# Fitting a minibinder to a bacterial four-helix bundle

A phenylalanine projects from a helix near the end of the target, a bacterial four-helix bundle protein, and the strands and helix of a 63-residue minibinder close around it.

Target sequence: MTYERFEDLPVWKAAIDLAERIYALTEKTPFSRKYSLRDQLERATLSISNNVAEGFERGTTQELLTFLYIARGSAGEVRSILCFIERLKAFQDLKSEISNLKSQAESISRQLRAWADSLQNSDIKGQRYLNEKEKRLVQSKKKRDEFVATLKNYQKPKD

Starting binder: DDYYYFEFETEHKGIRFDVSVIILPDGKHEVFVDSGKRSQFFIANNEDEGARITQEVMERFSQ

Computed backbone of the complex, before any changes:
């Protein structure tokens, strides 16, 4: 698929959703006196979406790849900080939410990698083109069609 | 090893949704549902559960 603006990118939207949830997390009491920790987590989180946006606006494949890897690094930093605080007694009541945020950061990292891998074999001129090995592309389309078909069944009205 | 990534647009009760899915080697599905105003990330154990929860999320976002 191709996208006209970075705010339409699925991975950018996922990174923004993560940022909203991280900022909600850092509003909670365990963070109230841990200013350096809060600042580092919030900065790393915003760096994910900001680097995606910057890479998108640069307009060359090499520059986009560079910023996607930087964004992946930031997702790793978020996960590292979350791994740290989940071990702290002060955060024990937040463990479930922290675990979910860790999983979301990992998922964003996988999305960024999938995009970066596809770009190694495509030309880019302000458009994005996801290109995988032919077998993987065919399999991904098949998996999509199966998911969509199952979803359509669940969307049907029930008695 | 390999994971699959796909995305699609769909509609529920007049609201347009964007859905992104990663299928992990163990069959788990990482799903991100976005309506433009609200979004939700979740992990499902398989394709059927992923689709079911996606519908539940879209229903909730449509209320």
């Amino acid at each position: 698929m191709t996208y006209e603006r970075f705010e339409d990118l699925p991975v950018w939207k996922a990174a923004i959703d993560l940022a909203e949830r991280i900022y909600a997390l850092t509003e909670k009491t365990p963070f109230s006196r841990k200013y350096s920790l809060r600042d580092q987590l919030e900065r790393a989180t915003l760096s994910i979406s900001n680097n995606v946006a910057e890479g998108f606006e640069r307009g060359t494949t090499q520059e986009l790849l560079t910023f996607l890897y930087i964004a992946r690094g930031s997702a790793g930093e978020v996960r590292s900080i979350l791994c740290f605080i989940e071990r702290l007694k002060a955060f024990q009541d937040l463990k479930s939410e922290i675990s979910n945020l860790k999983s979301q950061a990992e998922s964003i990292s996988r999305q960024l990698r999938a995009w970066a891998d596809s770009l190694q074999n495509s030309d880019i001129k302000g458009q994005r083109y996801l290109n995988e090995k032919e077998k993987r592309l065919v399999q991904s389309k098949k998996k999509r069609d199966e998911f969509v078909a199952t979803l359509k069944n669940y969307q049907k009205p029930k008695d | 090893d390999d994971y699959y990534y796909f995305e699609f647009e769909t509609e529920h009760k007049g609201i347009r949704f964007d859905v992104s899915v990663i299928i992990l080697p163990d069959g788990k599905h990482e799903v991100f549902v976005d309506s433009g105003k609200r979004s939700q990330f979740f992990i499902a154990n398989n394709e059927d559960e992923g689709a079911r929860i996606t519908q539940e999320v879209m229903e909730r976002f449509s209320q």

That phenylalanine is target F147. All structures and outcomes here are computed predictions about the interface, not measurements. Each mutant is made from, and compared with, the best design so far, called the template.

## 1. Y5W and A51K

What happens when the binder takes Y5W in strand 1 and A51K in its helix?

Prediction: The pair is expected to hurt. W5 trades target Q111 for A114 and W115, while K51 hydrogen-bonds to target T150 but loses alanine's contact with Y154. Hydrogen bonds to target Q155 also disappear. Either mutation could be responsible.

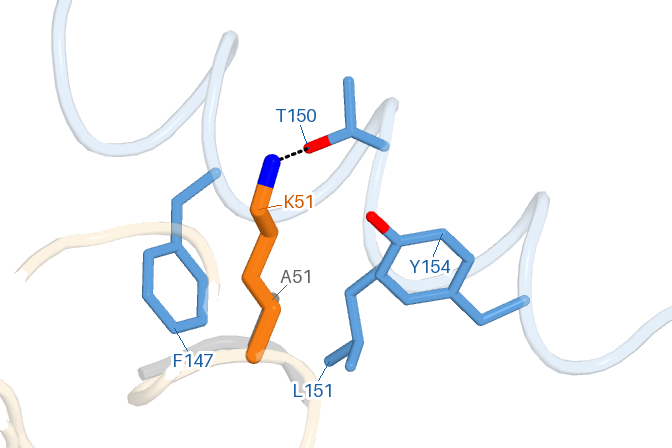
A51K beside target F147, T150, L151 and Y154, with the old side chain gray, the new one orange and target residues blue. Only one of the repeated predictions is pictured each time, with dashes for its possible hydrogen bonds; some don't hold up in repeat predictions, and the text doesn't count them.

## 2. D2E

How does D2E, a longer acid in the binder's opening loop, fare?

Prediction: Modelled binding is reduced. Packing against target R136 becomes a salt bridge, normally a favorable exchange, so the contacts do not explain the loss.

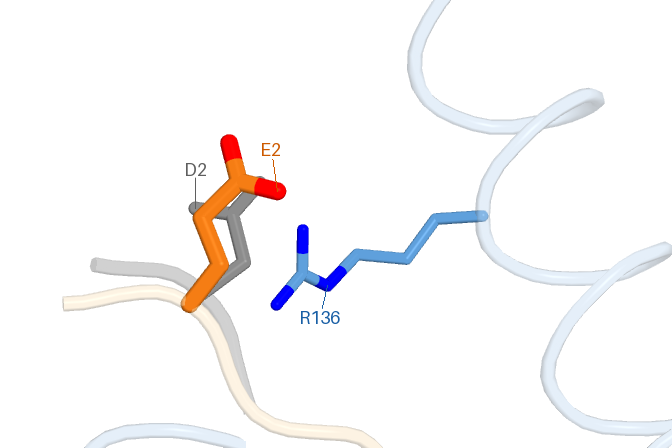
D2E beside target R136.

## 3. A51L and Q55F

What do A51L and Q55F do on the binder's helix?

Prediction: They are tolerated in silico, and the template stays. Both more hydrophobic side chains keep their target partners: F147, T150, L151 and Y154 for L51, and Y154 and Q155 for F55.

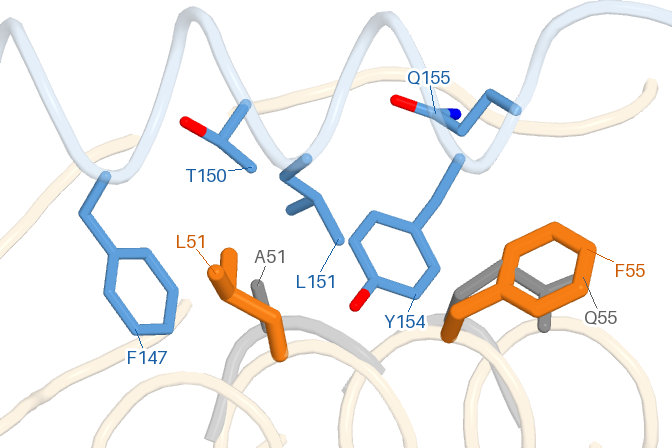
A51L and Q55F with target F147, T150, L151, Y154 and Q155.

## 4. Y4S, T10Y and V21F

What follows from Y4S and T10Y in strand 1, with V21F in strand 2?

Prediction: This mutant underperforms in silico. Y10 settles against target V148, L151, K152 and Q155, but the small S4 gives up target R136 and Q139. F21 still meets target F147, while binder F6 no longer does. The losses apparently outweigh the gains.

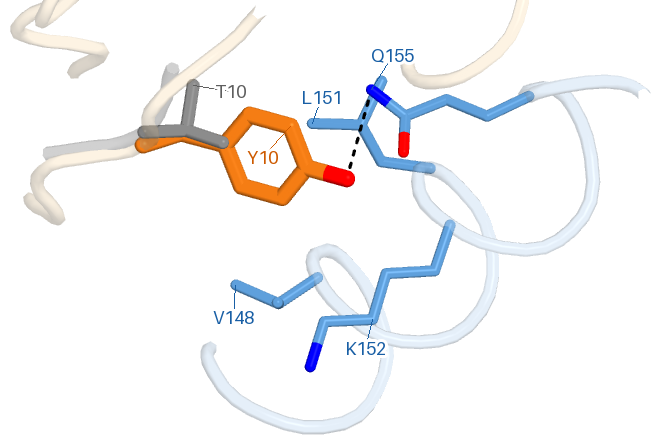
T10Y with target V148, L151, K152 and Q155.

## 5. Y5L

What does Y5L do in strand 1?

Prediction: It is expected to hurt. Tyrosine rests against target Q111, whereas leucine only grazes A114 and S140, and binder Y4 loses target R136. Leucine may lack the ring's reach.

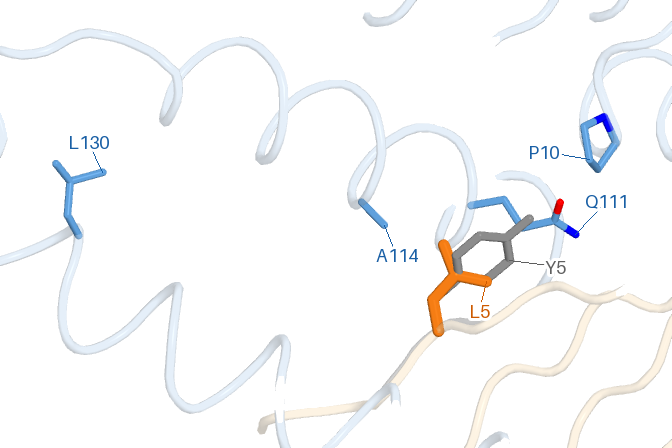
Y5L with target P10, Q111, A114 and L130.

## 6. E9Y and E47R

What if E9Y in strand 1 accompanies E47R in the helix?

Prediction: Computed binding is improved, and this mutant becomes the template. Y9 reaches target M1, where glutamate had no steady partner. R47 stays against target F147 and T150 and forms a salt bridge with E146. Matching that acid plausibly helps, though neither mutation is tested alone.

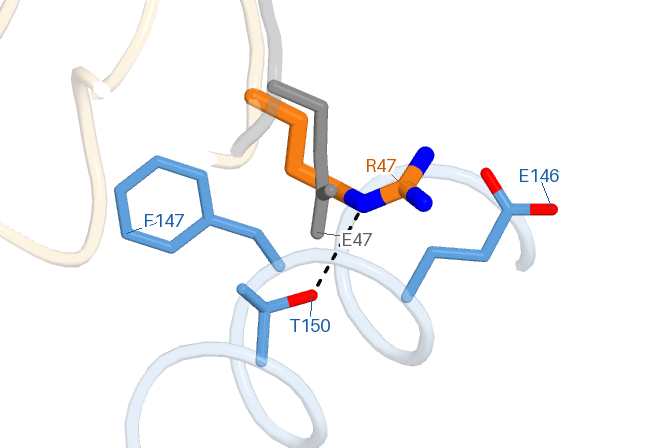
E47R with target E146, F147 and T150.

## 7. F8Y

How does the interface respond to F8Y, which adds a hydroxyl in strand 1?

Prediction: Modelled binding is sharply reduced. Both rings touch target R144, F147, V148 and L151, so the contacts show no cause. One possibility is the cost of burying a polar hydroxyl in a largely hydrophobic patch without a hydrogen-bond partner.

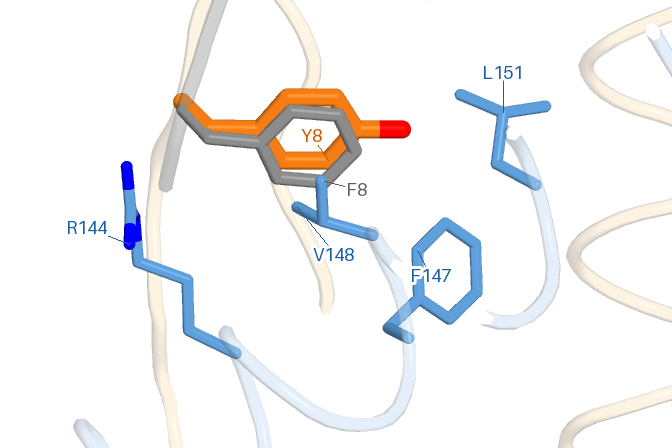
F8Y among target R144, F147, V148 and L151.

## 8. Y3F, E7V and Q55F

What comes of binder Y3F in the loop, E7V in strand 1 and Q55F in the helix?

Prediction: The mutant outperforms the template in silico and replaces it. F3 loses a hydrogen bond to target R110's backbone but lies across R110, R113 and A114. V7 exchanges a hydrogen bond to target Y3 for packing against M1 and P10. F55 keeps glutamine's partners. Broader nonpolar contact may explain the joint gain.

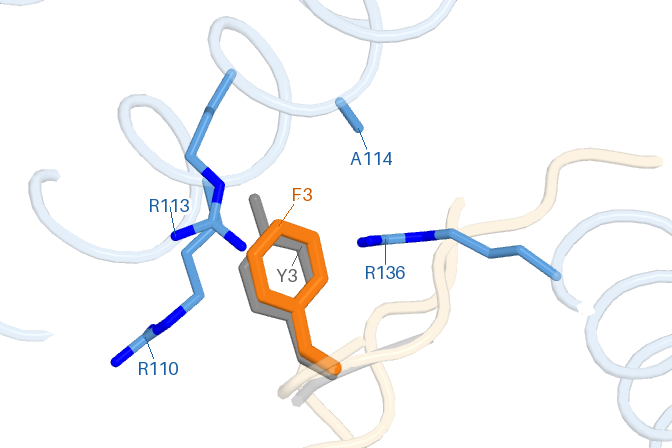
Binder Y3F with target R110, R113, A114 and R136.

## 9. L24F, S39L and F41M

How do L24F in strand 2 and S39L and F41M in strand 4 fare?

Prediction: They are expected to hurt badly. None keeps steady target contact: position 24 loses R110, position 39 its hydrogen bond to D17, and position 41 its seat on S103, Q104 and S107. Losses elsewhere suggest that the binder shifts as a whole.

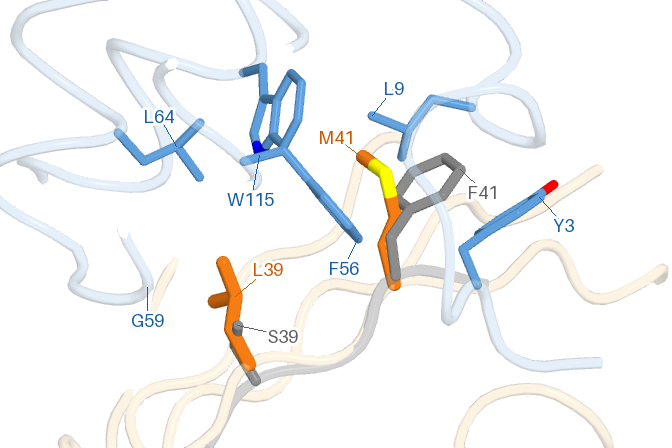
F41M and S39L, with the old binder laid onto the new pose, beside target Y3, L9, F56, G59, L64 and W115.

## 10. D48E

What does D48E do in the binder's helix?

Prediction: Computed binding is essentially unchanged, so D48 stays. Either acid touches and hydrogen-bonds to target Y154, which suggests some freedom in length.

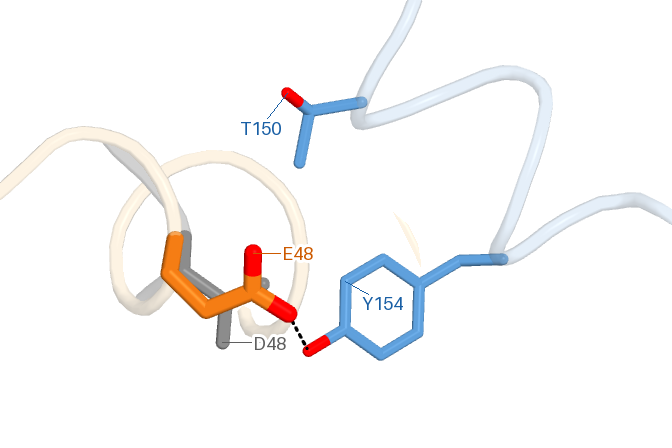
D48E with target T150 and Y154.

## 11. H12L

What is the effect of H12L in strand 1?

Prediction: It is expected to be tolerated, but is not carried forward. Leucine cannot make histidine's hydrogen bond to target Q155 and only brushes that residue, so the bond appears dispensable.

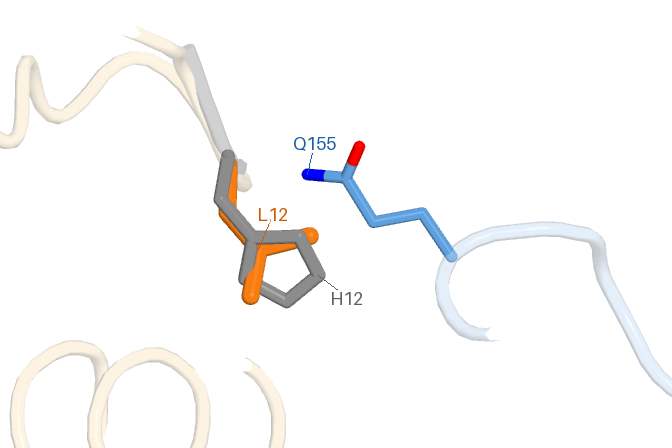
H12L beside target Q155.

## 12. D18M

What happens when D18M removes a charge from strand 2?

Prediction: The mutation is computed to be advantageous and joins the template. A salt bridge to target K13 gives way to packing against P10, whose nonpolar ring suits methionine. Binder D34 still pairs with target K13, perhaps softening the loss, and binder D1 gains a salt bridge to target R113.

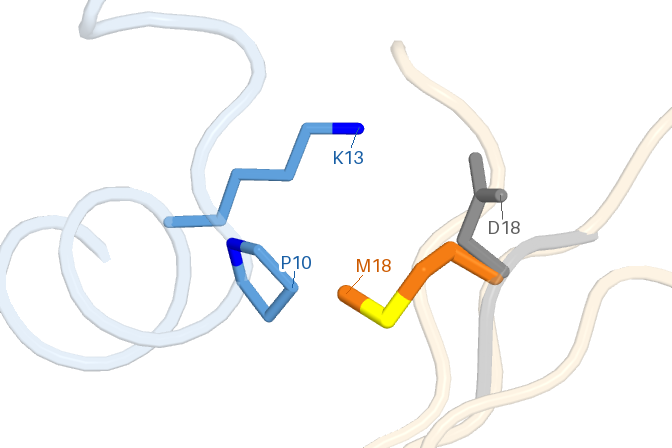
D18M with target P10 and K13.

## 13. F3A, L24A and R52L

What results from F3A in the loop, L24A in strand 2 and R52L in the helix?

Prediction: Modelled binding is greatly reduced. A3 keeps its backbone hydrogen bond to target R136 but no longer covers R110, R113 and A114, and A24 scarcely reaches target R110. L52 still meets target Y154, so lost packing around R110 is the likeliest cause.

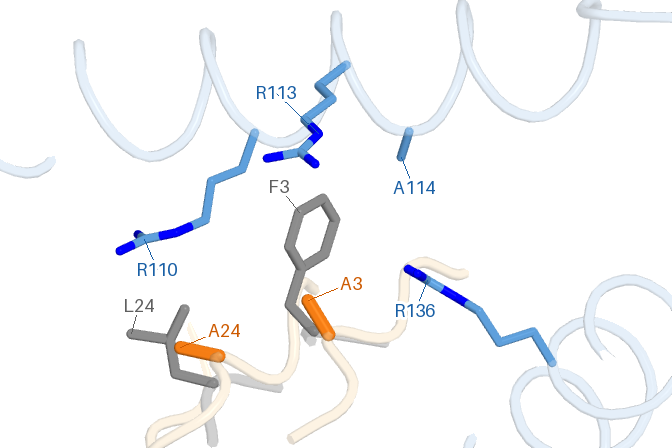
F3A and L24A with target R110, R113, A114 and R136.

## 14. R47W

How does R47W fare in the binder's helix?

Prediction: It underperforms severely in silico. Tryptophan lies against target E146, F147 and T150, but loses the hydrogen bond to T150 and offers no positive charge beside E146. Binder D1 also loses target R113. Bulk seems a poor substitute for arginine's polar chemistry.

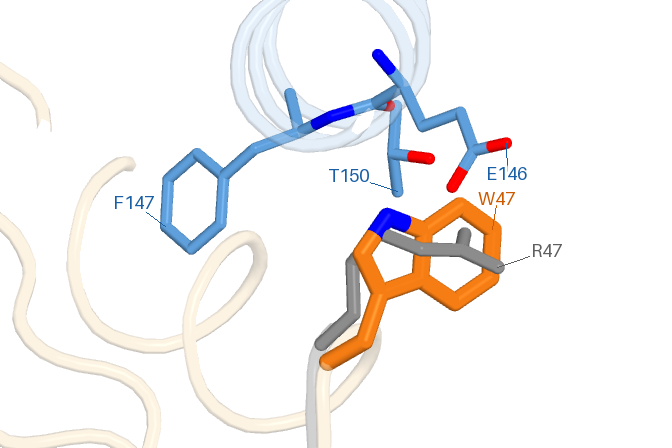
R47W with target E146, F147 and T150.

## 15. Y5R and I22T

What about Y5R in strand 1 with I22T in strand 2?

Prediction: The pair is computed to be highly damaging. In the template, Y5 touches target Q111 and A114, and I22 touches target S107 and R110. The mutant cannot be placed reliably, so its contacts are unknown and neither mutation can be singled out.

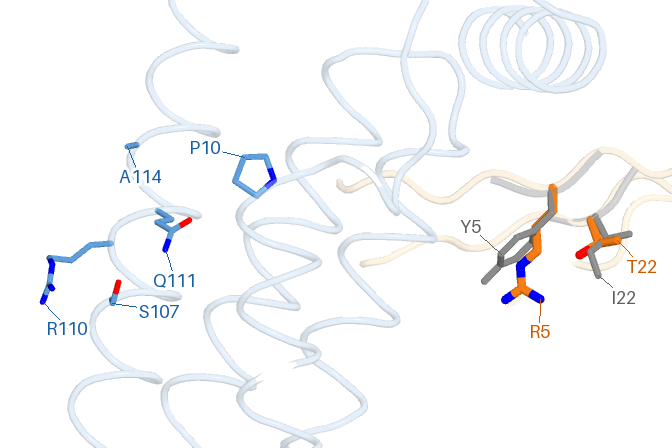
Y5R and I22T with target P10, S107, R110, Q111 and A114.

## 16. V21F

What does V21F do on its own in strand 2?

Prediction: Modelled binding is reduced. Like valine, the ring touches target F147, but binder F6 and A51 lose that residue, and binder F8 loses target R144. The larger side chain probably crowds its neighbors.

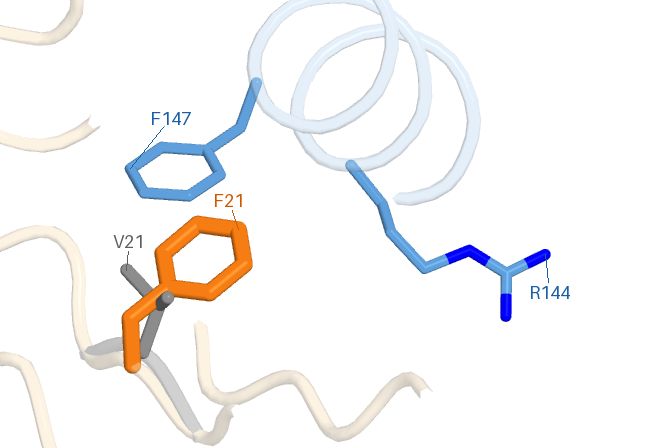
V21F with target R144 and F147.

## What this target wants

The best design is mutant 12, which carries Y3F, E7V, E9Y, D18M, E47R and Q55F. It far outperforms the start in silico, with a confidently predicted interface.

Final binder: DDFYYFVFYTEHKGIRFMVSVIILPDGKHEVFVDSGKRSQFFIANNRDEGARITFEVMERFSQ

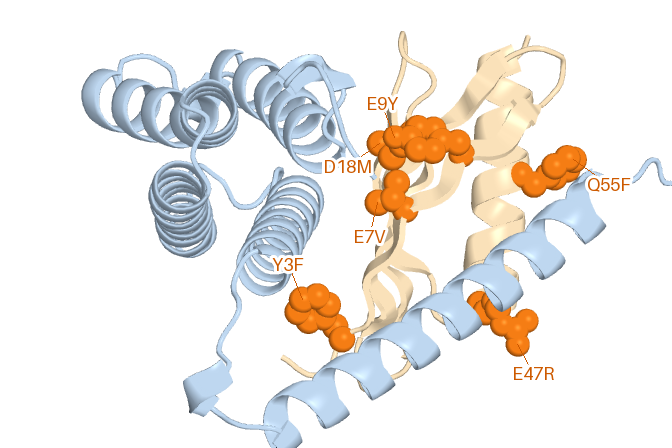
The final complex, with the target pale blue, the binder pale orange and side chains that differ from the start as orange spheres.

Around target F147 and L151, the predictions favor closely fitted nonpolar side chains: binder F6, phenylalanine rather than tyrosine at 8, and compact valine rather than phenylalanine at 21. Beside target E146 and T150, they favor arginine at binder 47 and strongly disfavor tryptophan.

Along the target helix from S103 to A114, they favor keeping binder F3, Y5, I22, L24 and F41, although most of that evidence comes from combined mutations. Near target P10, methionine at binder 18 is preferred to an acid. Binder positions 12, 48, 51 and 55 allow some variation.

The changes to avoid, by these predictions, are crowding target F147, stripping the packing from target R110, and replacing binder L24, S39 and F41 together.